Designing a nanobody against a Solimonas DUF3135 protein

The target is a DUF3135 domain-containing protein from Solimonas.

Target sequence: MSWRLPIGGPGPEPVEFLADALAASPARRESLWQELRTADPGTDQKLRVALMQSVPDHSGYNRAVAQKRLRKLLSQHLSPGQRAAAQVRLSELDSASQCQVEVQSLRQRMAAVVEIERRLNGGR

Starting nanobody, numbered sequentially rather than by an antibody scheme: EVQLVESGGGLVQAGESLRLSCAASGSTSSINFMGWYRQPPGKQREGVAAIIAKDRTFYAESVKGRFAISKANAKNTVYLQMNSLRPEDTAVYYCKVLAGGSSYWGQGTQVTVSS

A model of the two together, with the target as the first chain:
């Protein structure tokens, strides 16, 4: 019977972990998440938890928490590989959040225009 | 069952450029990571650049702005364009691919940068 190292121990680079998580099915994402929750704590484990929380379709998904945790990690000592993964992913998450704010603003402006037109045309 | 073939290494002078190639063959449809690692003399292997998913690129800080990773979609080939080479870039460069939960390494190609 062969064993695999748990997620968060000695293993692939953080960007490789992110690639695997992004390509994984929802069921595999949930399995990865549960394994991470039981791994020994440390900077690498905290980074992988934050990266995994930025990936949708599993019970640990929370973009805002992932962003907060990535920012905290970037204020600490990280290896070059850890820093690269955290910086790029945080930049992606921040850009996506800004885009959502802009879309919501456009939707609100469109709804106001529709309501004005409804009132002018005798609407209810 | 992915095979990797690397090419493009050699001896160059500081400031010059090289382009490395890594062609993947075999069961390539599940590739989700293609990347370059290097092992300088007497040191541990370190990550250089990677492409994940469709077009997300990552670089080691020491090569950012000088190296560029790219891929040819139809050929399952990843490239590393190395500009403004320095003696510190001297290493054996390895291609790595992840496919279907397995990892695959190329044989390595030597890059030597003389001052």
């Amino acid at each position: 019977m062969s064993w695999r190292l748990p997620i968060g121990g000695p293993g692939p680079e953080p960007v490789e972990f992110l690639a695997d998580a992004l390509a994984a099915s929802p069921a595999r994402r949930e399995s990865l998440w549960q394994e991470l929750r039981t791994a020994d704590p440390g900077t690498d484990q905290k980074l992988r938890v934050a990266l995994m929380q930025s990936v949708p379709d599993h019970s640990g998904y929370n973009r805002a928490v992932a962003q907060k945790r990535l920012r905290k990690l970037l204020s600490q000592h990280l290896s070059p590989g850890q820093r690269a993964a955290a910086q790029v992913r945080l930049s992606e998450l921040d850009s996506a959040s800004q885009c959502q704010v802009e879309v919501q603003s456009l939707r609100q402006r469109m709804a106001a225009v529709v309501e004005i037109e409804r009132r002018l045309n005798g609407g209810r | 069952e992915v095979q990797l073939v690397e090419s493009g290494g050699g001896l160059v002078q500081a400031g010059e450029s090289l382009r490395l190639s890594c062609a993947a063959s075999g069961s390539t449809s599940s590739i989700n990571f293609m990347g370059w690692y290097r092992q300088p003399p007497g040191k541990q292997r370190e990550g250089v650049a990677a492409i994940i998913a469709k077009d997300r690129t990552f670089y080691a800080e020491s090569v950012k702005g000088r190296f560029a990773i790219s891929k040819a979609n139809a050929k399952n080939t990843v490239y590393l364009q190395m500009n403004s080479l320095r003696p510190e870039d001297t290493a054996v460069y390895y291609c790595k691919v992840l496919a279907g939960g397995s990892s695959y390494w190329g044989q390595g190609t030597q890059v030597t940068v003389s001052s």

All structures and binding effects described here are predicted by computation, and none is measured in a laboratory.

Variant 1. What happens when the binder's CDR1 takes the mutation asparagine 32 to histidine?

Result: Predicted affinity is higher, and this variant becomes the current lead. Asn32 hydrogen-bonds to the backbone of target Ala19 and rests against Ala23. His32 lies against both alanines and hydrogen-bonds to target Asp20. Its ring probably suits this spot by covering small side chains while offering the acid a polar partner.

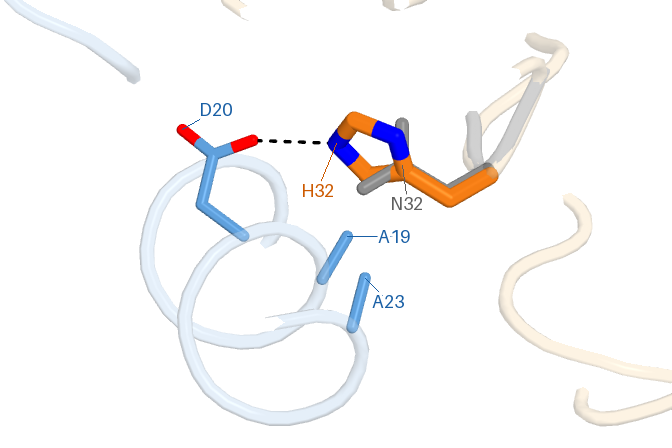
Asparagine 32 to histidine, with the old side chain gray, the new one orange, and target Ala19, Asp20 and Ala23 blue. In every panel, a dashed line is a polar contact in that particular model; the text counts only contacts that most of the models share.

Variant 2. How does the current lead respond to histidine 32 to leucine, arginine 56 to phenylalanine, phenylalanine 58 to valine and lysine 96 to arginine?

Result: Predicted affinity is far lower, and no reliable bound arrangement emerges. In the current lead, Arg56 and Lys96 form salt bridges with target Glu92 and Glu16 respectively, while Phe58 sits against target Val15, Ala85 and Val88. Replacing these along with His32 leaves no single mutation to blame.

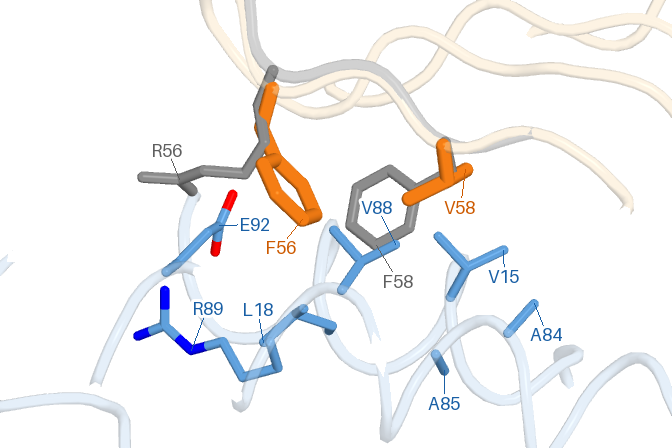
Arginine 56 to phenylalanine and phenylalanine 58 to valine, overlaid on the earlier pose beside target Val15, Val88 and Glu92.

Variant 3. What does threonine 57 to leucine do in CDR2?

Result: Predicted affinity is about the same, so Thr57 stays. The binder shifts, but either side chain only grazes target Val88, apparently leaving the greasier leucine little to bury.

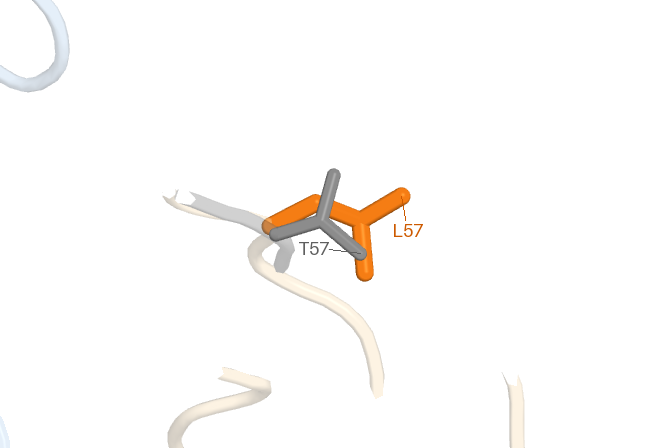
Threonine 57 to leucine, with no target residue near enough to draw.

Variant 4. What follows from phenylalanine 33 to valine in CDR1?

Result: The mutation gives much lower predicted affinity and is dropped. Phe33 presses against target Glu16 and Ala19, whereas the valine variant cannot be placed with confidence. A short, branched side chain probably cannot fill the ring's space.

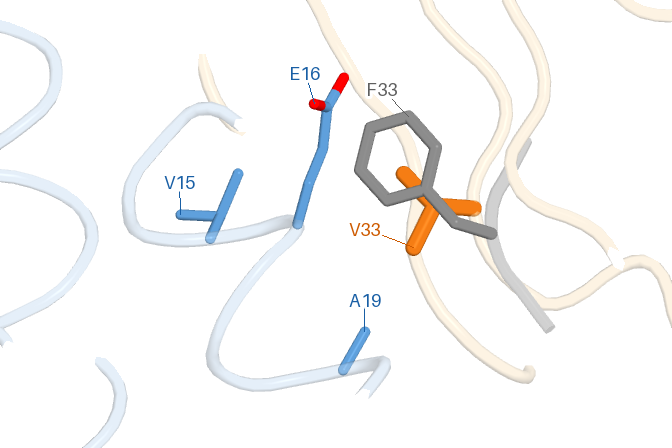
Phenylalanine 33 to valine, beside target Val15, Glu16 and Ala19.

Variant 5. How does the binder fare with threonine 57 to tyrosine?

Result: Predicted affinity is essentially unchanged, and the current lead stands. Despite a shift in pose, the large ring merely brushes target Val88, as threonine does, suggesting that this position lies at the interface's margin.

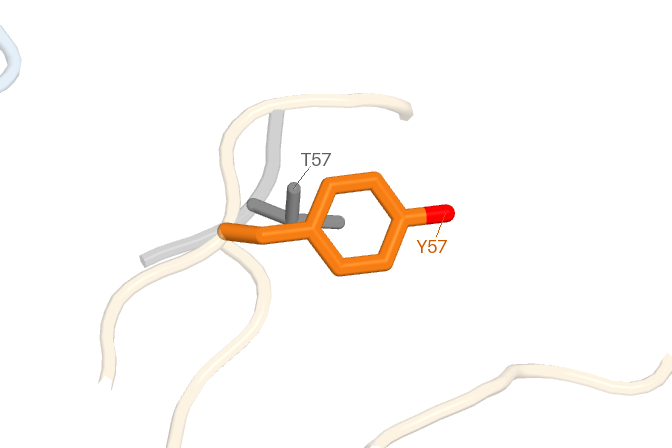
Threonine 57 to tyrosine, with no target residue within drawing range.

Variant 6. What if the binder combines phenylalanine 33 to tryptophan, arginine 56 to glycine, phenylalanine 58 to valine and lysine 96 to leucine?

Result: Predicted affinity is far lower, with no dependable model of the complex. Glycine and leucine cannot keep the salt bridges to target Glu92 and Glu16, and both contacting phenylalanines give way to residues of different size. Any of these could contribute.

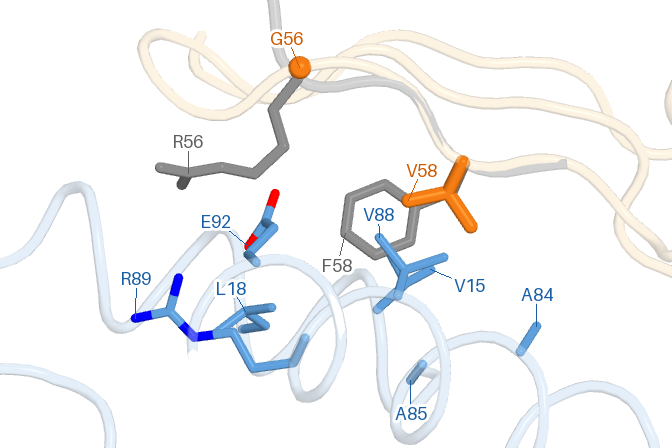
Phenylalanine 58 to valine and arginine 56 to glycine, overlaid on the earlier pose near target Val15, Val88 and Glu92.

Variant 7. What is the effect of reversing a CDR2 charge, arginine 56 to glutamate?

Result: The reversal leaves predicted affinity lower and is not kept. Arg56 pairs with target Glu92 while lying near the like-charged Arg89. In a shifted pose, Glu56 pairs with target Arg89 but sits against Glu92. The repulsion between acids seemingly outweighs the new salt bridge.

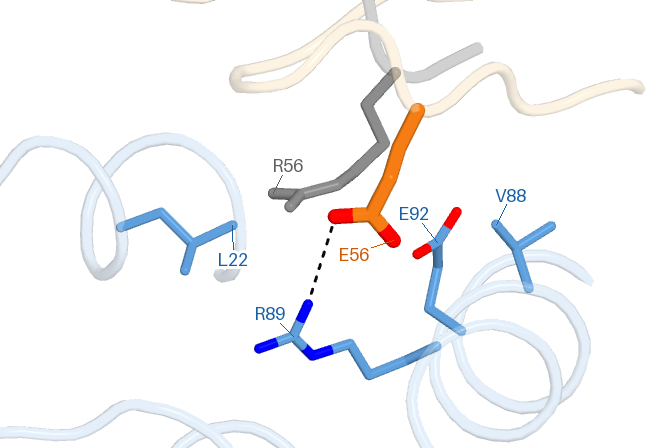
Arginine 56 to glutamate, with target Leu22, Val88, Arg89 and Glu92.

Variant 8. What comes of lysine 54 to glycine and arginine 56 to serine in CDR2, with leucine 98 to lysine and serine 102 to arginine in CDR3?

Result: Predicted affinity is higher, and all four mutations join His32 in the current lead. The pose shifts. Where Leu98 simply leans on target Glu16, Lys98 adds salt bridges to Glu16 and Asp20. Ser56 trades the salt bridge with target Glu92 for a hydrogen bond and removes the positive charge near target Arg89. Binder positions 54 and 102 make no lasting contact before or after. Better charge matching is plausible, though no mutation is tested alone.

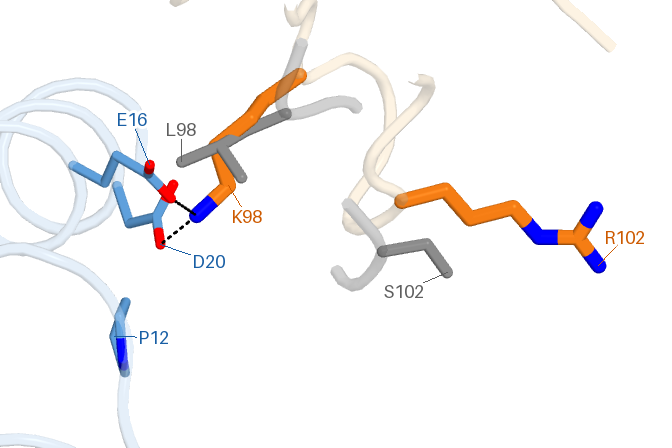
Leucine 98 to lysine and serine 102 to arginine, with target Pro12, Glu16 and Asp20.

Variant 9. How does the current lead take phenylalanine 33 to tyrosine, serine 56 to leucine, lysine 96 to isoleucine and lysine 98 to arginine?

Result: Predicted affinity holds about level, and none is adopted. Ile96 loses the salt bridge to target Glu16, while Arg98 keeps those to Glu16 and Asp20. As the binder resettles, Tyr33 also reaches target Val15, Leu56 swaps a hydrogen bond for packing against target Val88 and Glu92, and Phe58 gains target Ala84. Added packing may offset the lost polar contacts.

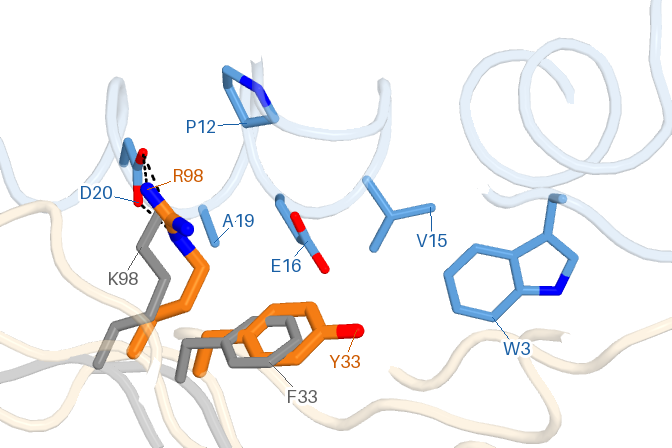
Lysine 98 to arginine and phenylalanine 33 to tyrosine, near target Val15, Glu16, Ala19 and Asp20.

Variant 10. What does phenylalanine 58 to tryptophan do in CDR2?

Result: Much lower predicted affinity follows, so Phe58 remains. Phenylalanine nestles among target Val15, Leu18, Ala85 and Val88. With tryptophan the binder moves, and the ring keeps target Val15 but exchanges the rest for Gly11, Pro12 and Ala84. The larger ring probably does not fit the original hydrophobic patch.

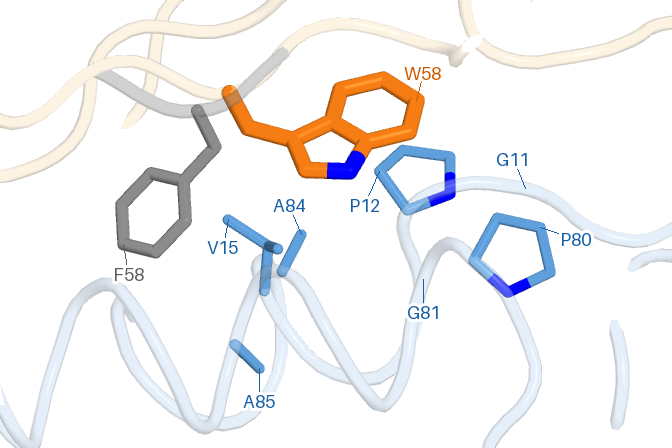
Phenylalanine 58 to tryptophan, beside target Gly11, Pro12, Val15 and Ala84.

Variant 11. What if the binder carries isoleucine 52 to valine, phenylalanine 58 to leucine, tyrosine 59 to serine and lysine 98 to arginine?

Result: Predicted affinity is far lower. In an altered pose, Val52 loses isoleucine's hold on target Leu18 and Ala19, and Leu58 gives up target Leu18 and Ala85 while gaining Ala84. Ser59 loses a faint touch on target Ala84, and Arg98 bridges to target Asp20 but no longer Glu16. Extra packing by binder His32 and Ser56 does not compensate. Thinner hydrophobic contact is a likely cause, though the mutations' shares are unknown.

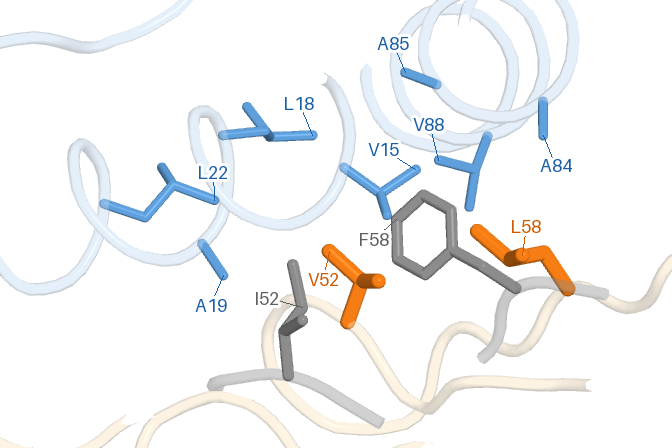
Phenylalanine 58 to leucine and isoleucine 52 to valine, near target Val15, Leu18, Ala19 and Val88.

Variant 12. How do histidine 32 to arginine, phenylalanine 33 to tryptophan, serine 56 to histidine and phenylalanine 58 to leucine affect the binder?

Result: Together they make predicted affinity much lower, and the binder's placement becomes uncertain. The residues that hydrogen-bond to target Asp20 and Glu92 are replaced, as are the rings against target Ala19 and Val88. Crowding or lost packing could be responsible.

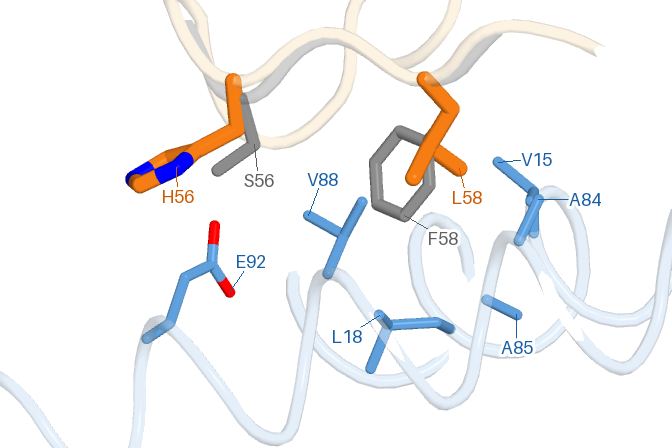
Phenylalanine 58 to leucine and serine 56 to histidine, overlaid on the earlier pose with target Val15, Val88 and Glu92.

Variant 13. What about alanine 99 to aspartate in CDR3?

Result: There is no appreciable change in predicted affinity, and Ala99 stays. Neither residue steadily touches the target, which may be why the added charge is tolerated.

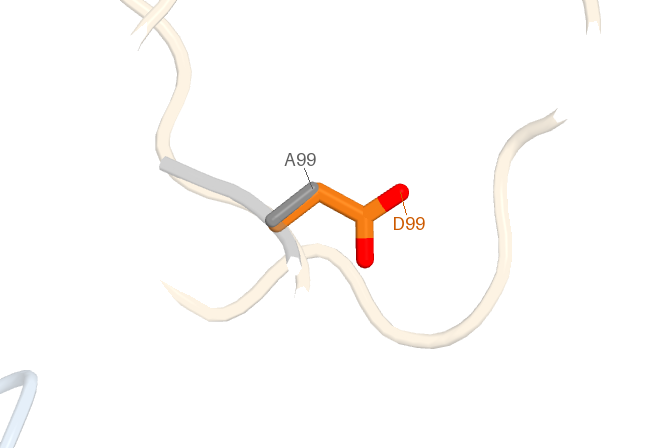
Alanine 99 to aspartate, with no target residue close enough to show.

Variant 14. What does the CDR3 mutation lysine 96 to isoleucine do alone?

Result: Predicted affinity is lower, so Lys96 is retained. Its salt bridge and packing with target Glu16 dwindle to a glancing contact, although binder Phe33 gains target Val15 and binder Tyr37 gains target Glu13. The charge pair appears to matter, and the accompanying mutations in variant 9 probably make up for its loss.

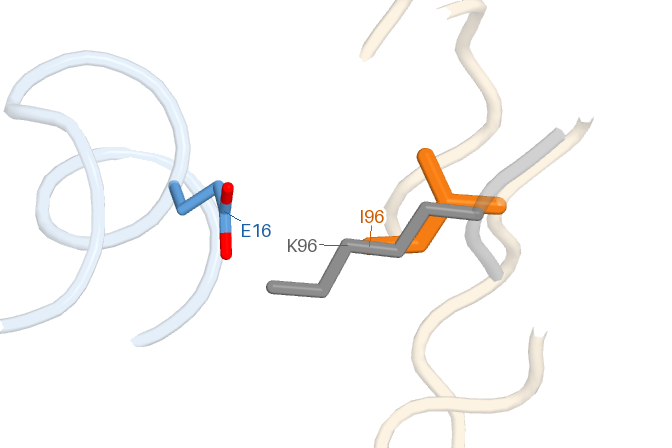
Lysine 96 to isoleucine, beside target Glu16.

Variant 15. How does serine 30 to asparagine in CDR1 turn out?

Result: Predicted affinity stays much the same, and the current lead keeps Ser30. The pose moves, but neither polar side chain engages the target consistently.

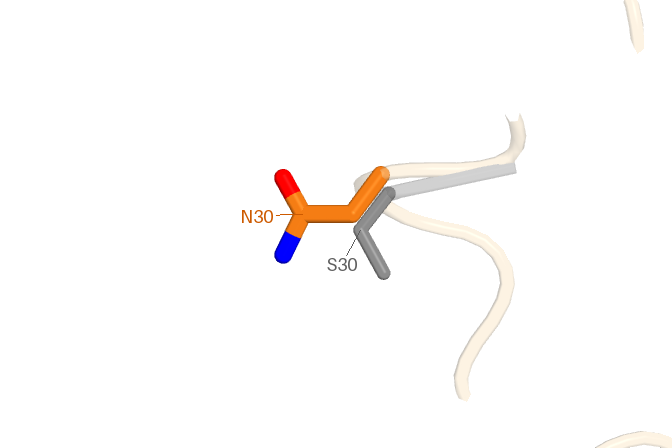
Serine 30 to asparagine, with no target residue in drawing range.

Variant 16. What happens to the binder with isoleucine 52 to valine, serine 56 to glycine, phenylalanine 58 to leucine and lysine 98 to asparagine?

Result: This set has far lower predicted affinity and no trustworthy pose. It shrinks the side chains against target Leu18 and removes both the hydroxyl bonded to target Glu92 and the charge paired with target Glu16 and Asp20. These losses may well add up.

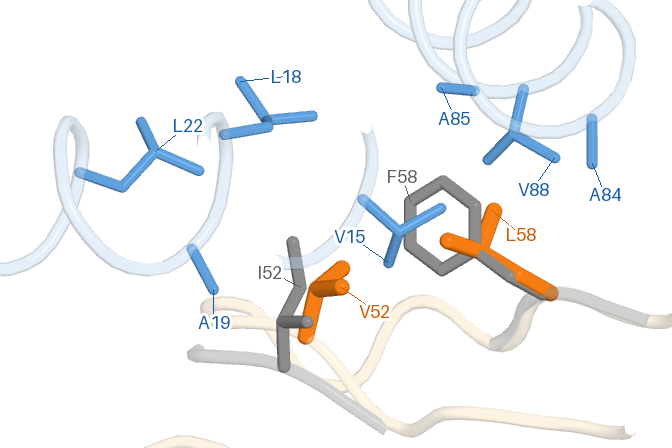
Phenylalanine 58 to leucine and isoleucine 52 to valine, overlaid on the earlier pose near target Leu18, Ala19 and Val88.

Variant 17. What is the effect of aspartate 55 to glycine in CDR2?

Result: Predicted affinity is higher, and Gly55 enters the current lead. Neither residue holds a steady target contact, and as the pose shifts, binder Ile52 even loses target Leu18. The contacts do not explain the gain, though glycine might let the loop bend more comfortably.

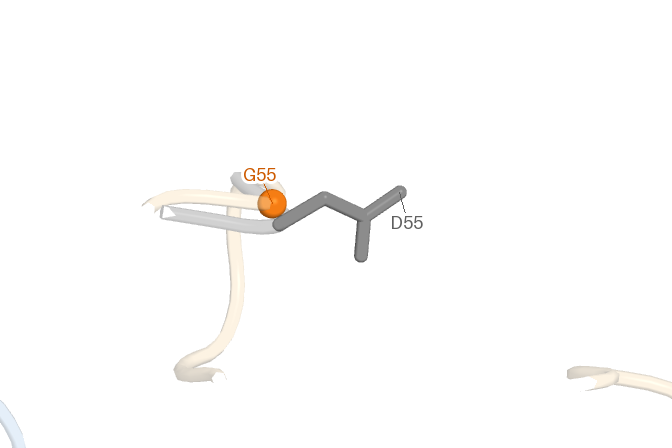
Aspartate 55 to glycine, with no target residue near enough to appear.

Variant 17 is the best design overall, with a confidently modelled interface and far higher predicted affinity than the start. It carries His32, Gly54, Gly55, Ser56, Lys98 and Arg102.

Final sequence: EVQLVESGGGLVQAGESLRLSCAASGSTSSIHFMGWYRQPPGKQREGVAAIIAGGSTFYAESVKGRFAISKANAKNTVYLQMNSLRPEDTAVYYCKVKAGGRSYWGQGTQVTVSS

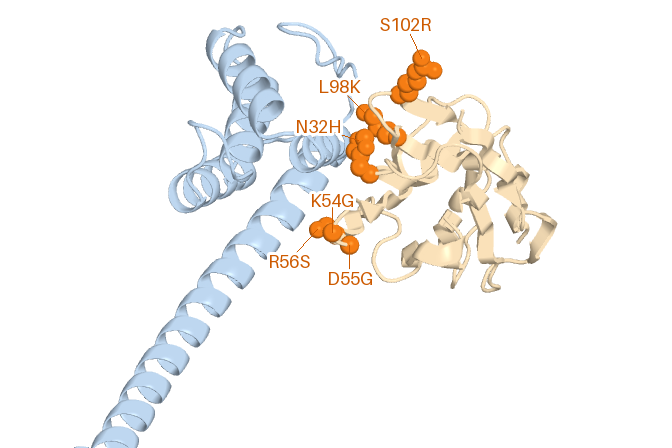
The whole final complex, with the target pale blue, the binder pale orange and the side chains that differ from the start as orange spheres.

The predictions favor a binder that meets the target's helices with both positive charge and well-fitted rings. Target Glu16 and Asp20 are served by binder Lys96 and Lys98, with hydrogen bonds from His32 and framework Tyr37. Phenylalanine at binder position 58 suits the hydrophobic patch of target Val15, Leu18, Ala85 and Val88. Every variant replacing it has far lower predicted affinity, though only tryptophan is tested alone. Binder position 33 favors phenylalanine, or possibly tyrosine, which covers target Ala19 alongside binder Ile52. A small polar serine at binder position 56 bonds to target Glu92, and framework Lys64 bonds to target Gln87.

On the binder, the predictions also favor glycine at 55, for unclear reasons, and show little response to the mutations tried at 30, 57 and 99. They argue against shrinking Phe33, resizing Phe58, placing an acid at 56 or removing the charge at 96 without compensation.